Mutating a nanobody against a Bacteroidota HPt domain protein

The target is a protein from Bacteroidota that contains an HPt (histidine phosphotransfer) domain. Its binding site is mostly helical, with a short loop at one edge. The binder is a 118-residue nanobody.

Target sequence: MDSKKLFDLANLSEMLGGDKNAIYQMVKIFLQATPESMNELNICYKKNDLNGVSKLAHKLKSSIDIFCVNDIKQDIRRLENNTRDNINIDELPDLVQKINTILTLAIEQVKAEKEVLNKEFLQNENAQKV

Starting nanobody: QVKLEESGGGLVQAGGSLRLSCAASGSTSGILITGWFRQAPGKEREFVADITSDDGSTYYADSVKGRFTIYRDNYKNTVYLQMNSLKPEDTAVYYCNAFDLDEFKFYWGQGTQVTVSS

Numbering runs sequentially along each chain and follows no antibody scheme. The structures here are computed, so read every effect on binding as a prediction, not a measurement.

On the target, the site includes helical residues such as M15, L16, A22, M26, I29, F30, I66 and F67, plus the loop G17, G18 and D19. The nanobody meets it with all three CDR loops and the framework residues F37, F47 and W108. Each step makes one mutation in the nanobody and compares it with the working design, the most favorable version up to that point.

Step 1: what does I33T do in CDR1?

Result: It is predicted to weaken binding sharply. I33 rests against the target's L16, A22 and M26, and with threonine the model finds no reliable placement for the nanobody. A shorter side chain bearing a hydroxyl probably suits this nonpolar patch poorly. I33 stays.

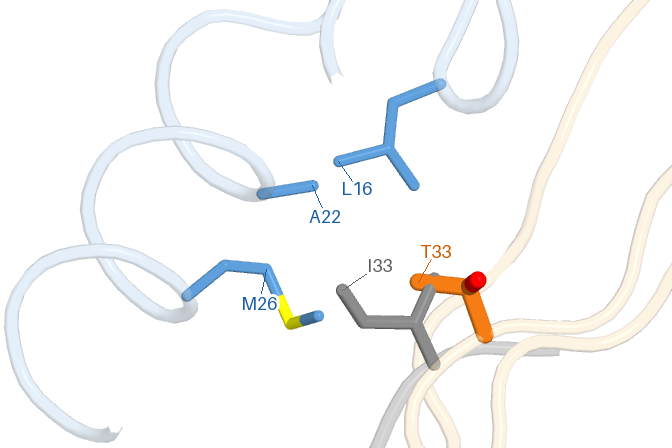
I33T beside the target's L16, A22 and M26, with the old side chain in gray, the new one in orange and target residues in blue. The close-ups each come from a single predicted structure, whose polar contacts are dashed; some don't hold up in repeat predictions, and the text doesn't count them.

Step 2: how does T52L in CDR2 fare?

Result: This variant is expected to be a stronger binder. Threonine has no consistent contact with the target, whereas leucine reaches the target's A22. The longer side chain plausibly closes a gap over alanine's methyl group. T52L joins the working design.

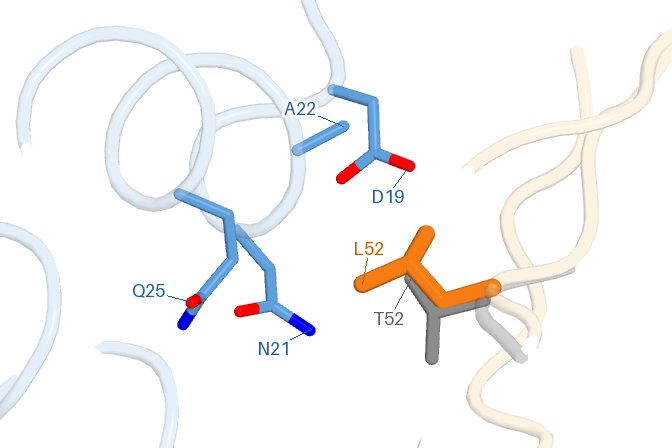
T52L with the target's D19, N21, A22 and Q25.

Step 3: what happens with F104E in CDR3?

Result: The mutation is predicted to destabilize the complex severely. F104 nestles among the target's I29, F30, S62, S63, I66 and F67, while the glutamate variant has no dependable binding position. Trading a ring for a charge in such hydrophobic surroundings is likely costly, and F104 is kept.

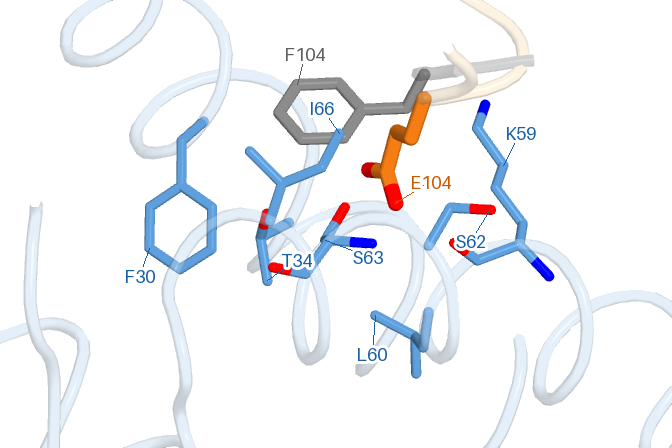
F104E, laid onto the earlier design's pose, with target residues including F30, S62, S63 and I66.

Step 4: what about Y59D in CDR2?

Result: A much weaker binder is expected. Y59 lies against the target's loop at G18 and D19, and with aspartate the docking becomes uncertain. Losing the ring and placing a negative charge near D19 could both contribute. Y59 remains.

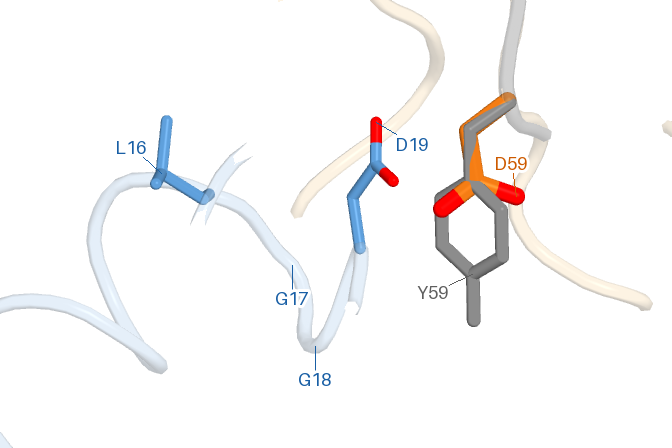
Y59D, laid onto the earlier design's pose, with the target's L16, G17, G18 and D19.

Step 5: how does Y59I compare?

Result: It too is predicted to weaken binding greatly. The tyrosine's contacts with G18 and D19 give way to a complex that cannot be modeled with confidence. Isoleucine is uncharged, so repulsion cannot be the whole story at this position. The mutation is dropped.

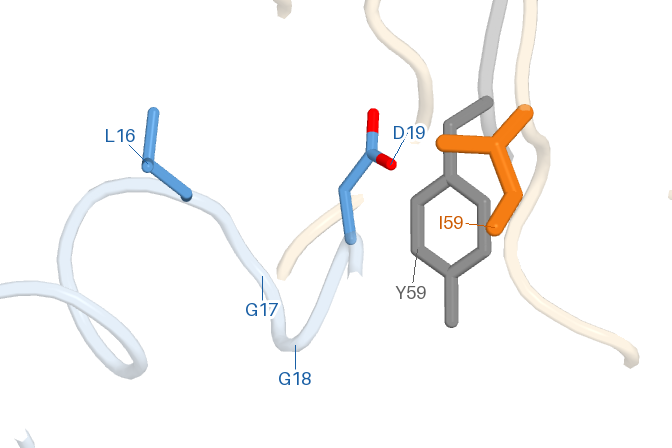
Y59I with the target's L16, G17, G18 and D19.

Step 6: what does L52R do in CDR2?

Result: Predicted binding is essentially unchanged. Arginine gives up leucine's contact with the target's A22 and only grazes Q25. The nanobody's I33 also loses the target's M26, and its D50 loses contact with D19. These losses do not explain the even outcome, but they suggest that touching A22 is not the only way for position 52 to help. The working design keeps leucine.

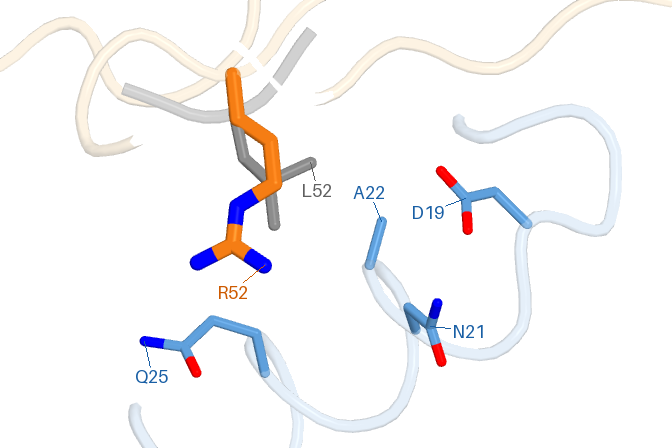
L52R with the target's D19, N21, A22 and Q25.

Step 7: what is the effect of F104Q in CDR3?

Result: This variant is expected to be a far weaker binder. Where phenylalanine sits among the target's I29, F30, I66 and F67, glutamine leaves the nanobody without a well-defined position. Glutamine is roughly a neutral counterpart of glutamate, so the trouble with both probably includes losing the large nonpolar ring. F104 stays.

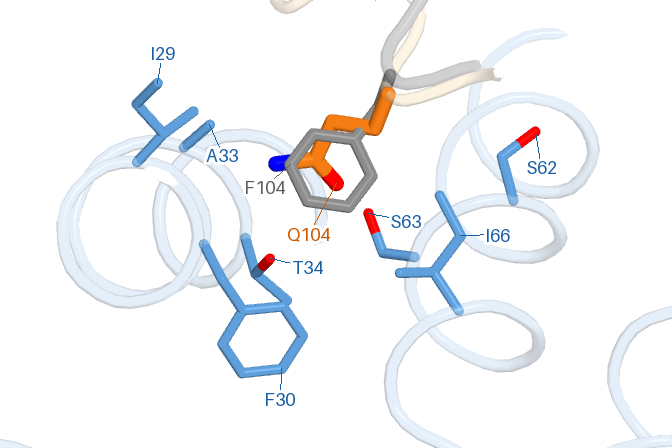
F104Q, laid onto the earlier design's pose, with target residues including I29, F30, S63 and I66.

Step 8: and F104V?

Result: It is predicted to destabilize the complex, though less than the polar replacements. Valine keeps the target's S62 and S63, adds K59 and makes a backbone hydrogen bond to S62. It no longer reaches I29, F30, I66 or F67. The new contacts apparently cannot repay that loss, which suggests that size matters along with hydrophobicity. Phenylalanine is retained.

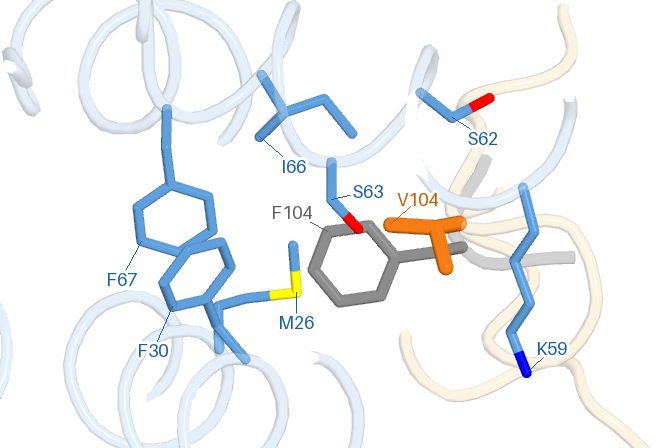
F104V with target residues including F30, K59, S62, S63, I66 and F67.

Step 9: what does Y59V do in CDR2?

Result: The mutation is predicted to weaken binding. Valine still touches the target's D19 but loses G18, while the nanobody's I33 gains contact with A22. A short side chain may cover the loop less well, although the contacts do not explain why valine fares better than the similar isoleucine. Y59 stays.

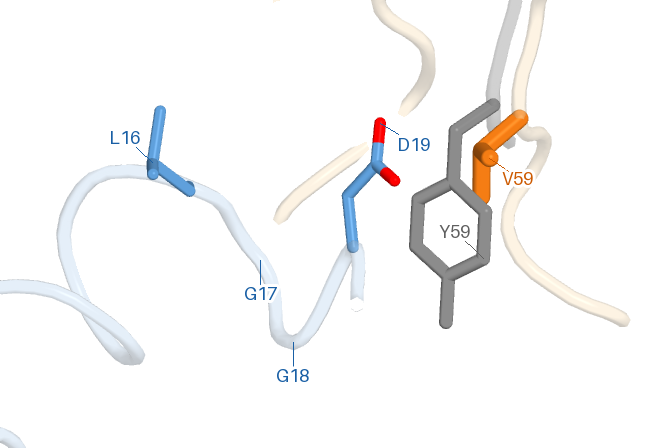
Y59V with the target's L16, G17, G18 and D19.

Step 10: how does F99L in CDR3 fare?

Result: It is predicted to destabilize the complex substantially. Leucine touches the target's M26 just as phenylalanine does, but its neighbors shift. The nanobody's I33 trades M26 for A22, F104 picks up M26, and F106 loses the target's L12. The ring at 99 may therefore help organize the surrounding side chains, a role its direct contact does not reveal. F99 is kept.

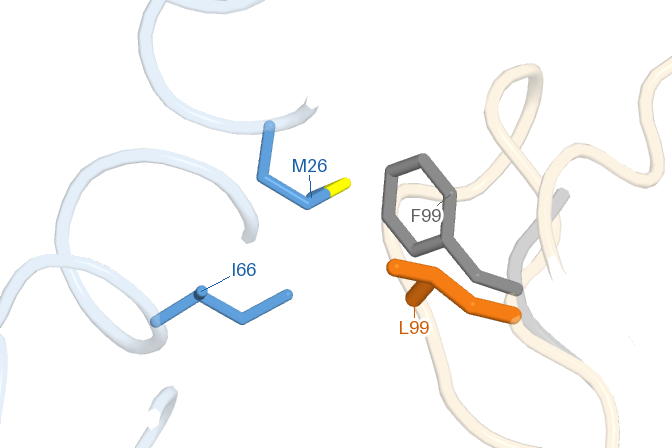
F99L with the target's M26 and I66.

Step 11: what happens with Y59R in CDR2?

Result: The variant is expected to be a much weaker binder. A positive charge might seem a natural partner for the target's D19, yet replacing the tyrosine that covers G18 and D19 leaves no trustworthy model of the complex. An opposite charge is evidently not sufficient, and the mutation is set aside.

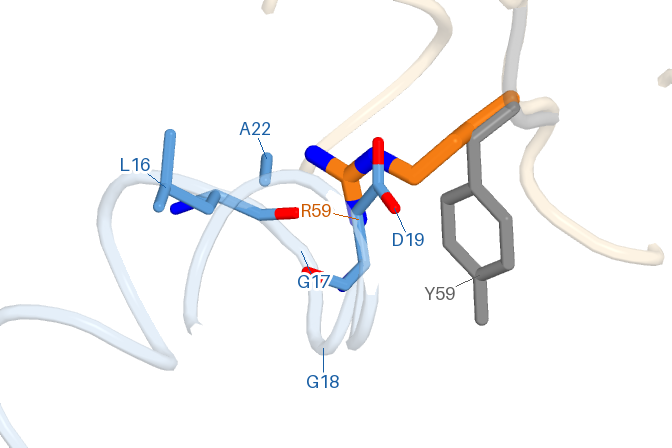
Y59R, laid onto the earlier design's pose, with the target's L16, G17, G18, D19 and A22.

Step 12: what does F106Y do in CDR3?

Result: This mutation is predicted to weaken binding drastically. In the working design, F106 touches the target's L12, M15, L16, M26 and I66, and tyrosine holds on to M15 alone. Its only addition is a hydroxyl, which probably finds neither room nor a hydrogen-bond partner in this nonpolar hollow. F106 remains.

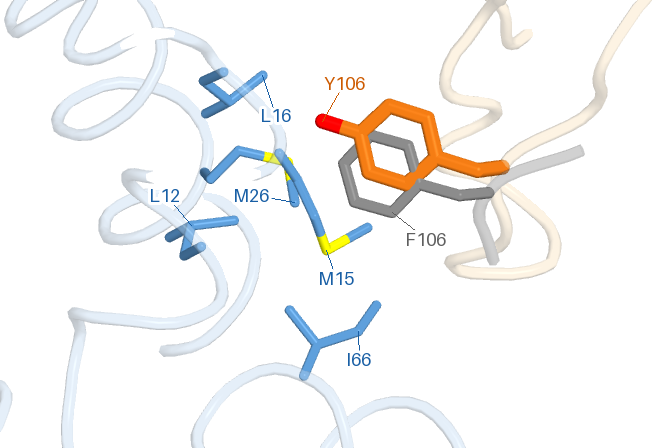
F106Y with the target's L12, M15, L16, M26 and I66.

Step 13: what about Y59K in CDR2?

Result: The complex is predicted to be about as stable as before. Lysine keeps the target's D19 and loses G18. Meanwhile the nanobody's I33 gains A22, and its F37 gains L16 and G17. Those additions may offset the missing ring, but it is unclear why lysine is tolerated when arginine is not. With no clear gain, the working design keeps Y59.

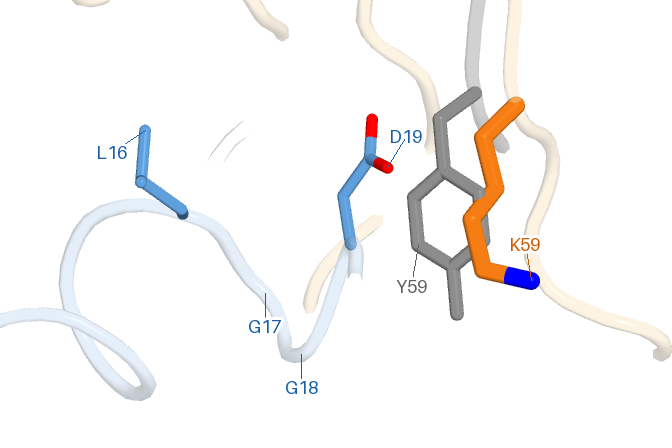
Y59K with the target's L16, G17, G18 and D19.

Step 14: what is the effect of D50Q in CDR2?

Result: It is predicted to destabilize the complex badly. The nanobody's D50 touches the target's D19, putting two negative charges close together. Glutamine removes that pairing, yet the model can no longer place the nanobody reliably. The contacts do not explain this; perhaps the longer side chain fits poorly, or aspartate supports the local structure. D50 stays.

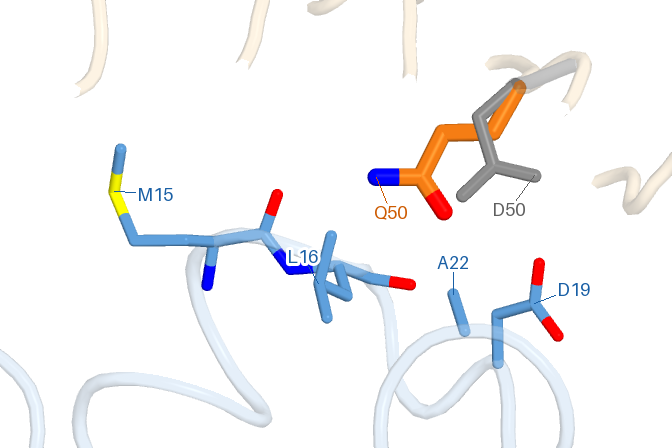
D50Q, laid onto the earlier design's pose, with the target's M15, L16, D19 and A22.

Step 15: how does L101E in CDR3 fare?

Result: The mutation is predicted to strengthen binding. Glutamate touches the target's I29 as leucine did, and the nanobody's F104 loses contact with S62. Neither observation accounts for the gain. One possibility is that glutamate's methylene groups maintain the contact while its charged tip faces water. L101E joins the working design.

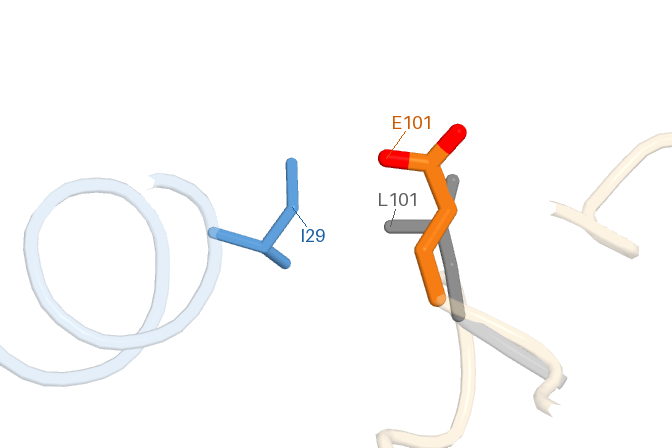
L101E with the target's I29.

The best design overall carries T52L and L101E. It is expected to be a much stronger binder than the starting nanobody, and its interface is modeled with confidence.

Final nanobody: QVKLEESGGGLVQAGGSLRLSCAASGSTSGILITGWFRQAPGKEREFVADILSDDGSTYYADSVKGRFTIYRDNYKNTVYLQMNSLKPEDTAVYYCNAFDEDEFKFYWGQGTQVTVSS

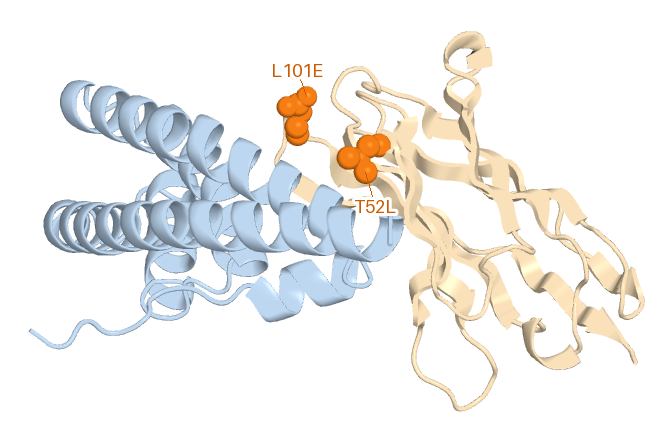
The whole final complex, with the target in pale blue, the nanobody in pale orange and the side chains that differ from the start as orange spheres.

For this target, the predictions favor a hydrophobic core on the nanobody. F104 supplies a large ring for the target's I29, F30, I66 and F67, and F106 a ring without a hydroxyl for M15, L16, M26 and I66. F99 and the nonpolar I33 flank the target's M26. The framework residues F37, F47 and W108 cover the target's M15 to G17, and the nanobody's D102 makes a backbone hydrogen bond to K59, though none of these positions was varied.

Around that core, the predictions favor leucine over threonine at nanobody position 52, with arginine about equal to leucine, and glutamate over leucine at 101. By the target's loop they favor keeping D50, despite its like-charged neighbor, and tyrosine or lysine at 59. They argue against smaller or more polar side chains in the core, against aspartate, isoleucine, valine or arginine at 59, and against choosing residues near the target's D19 by charge alone.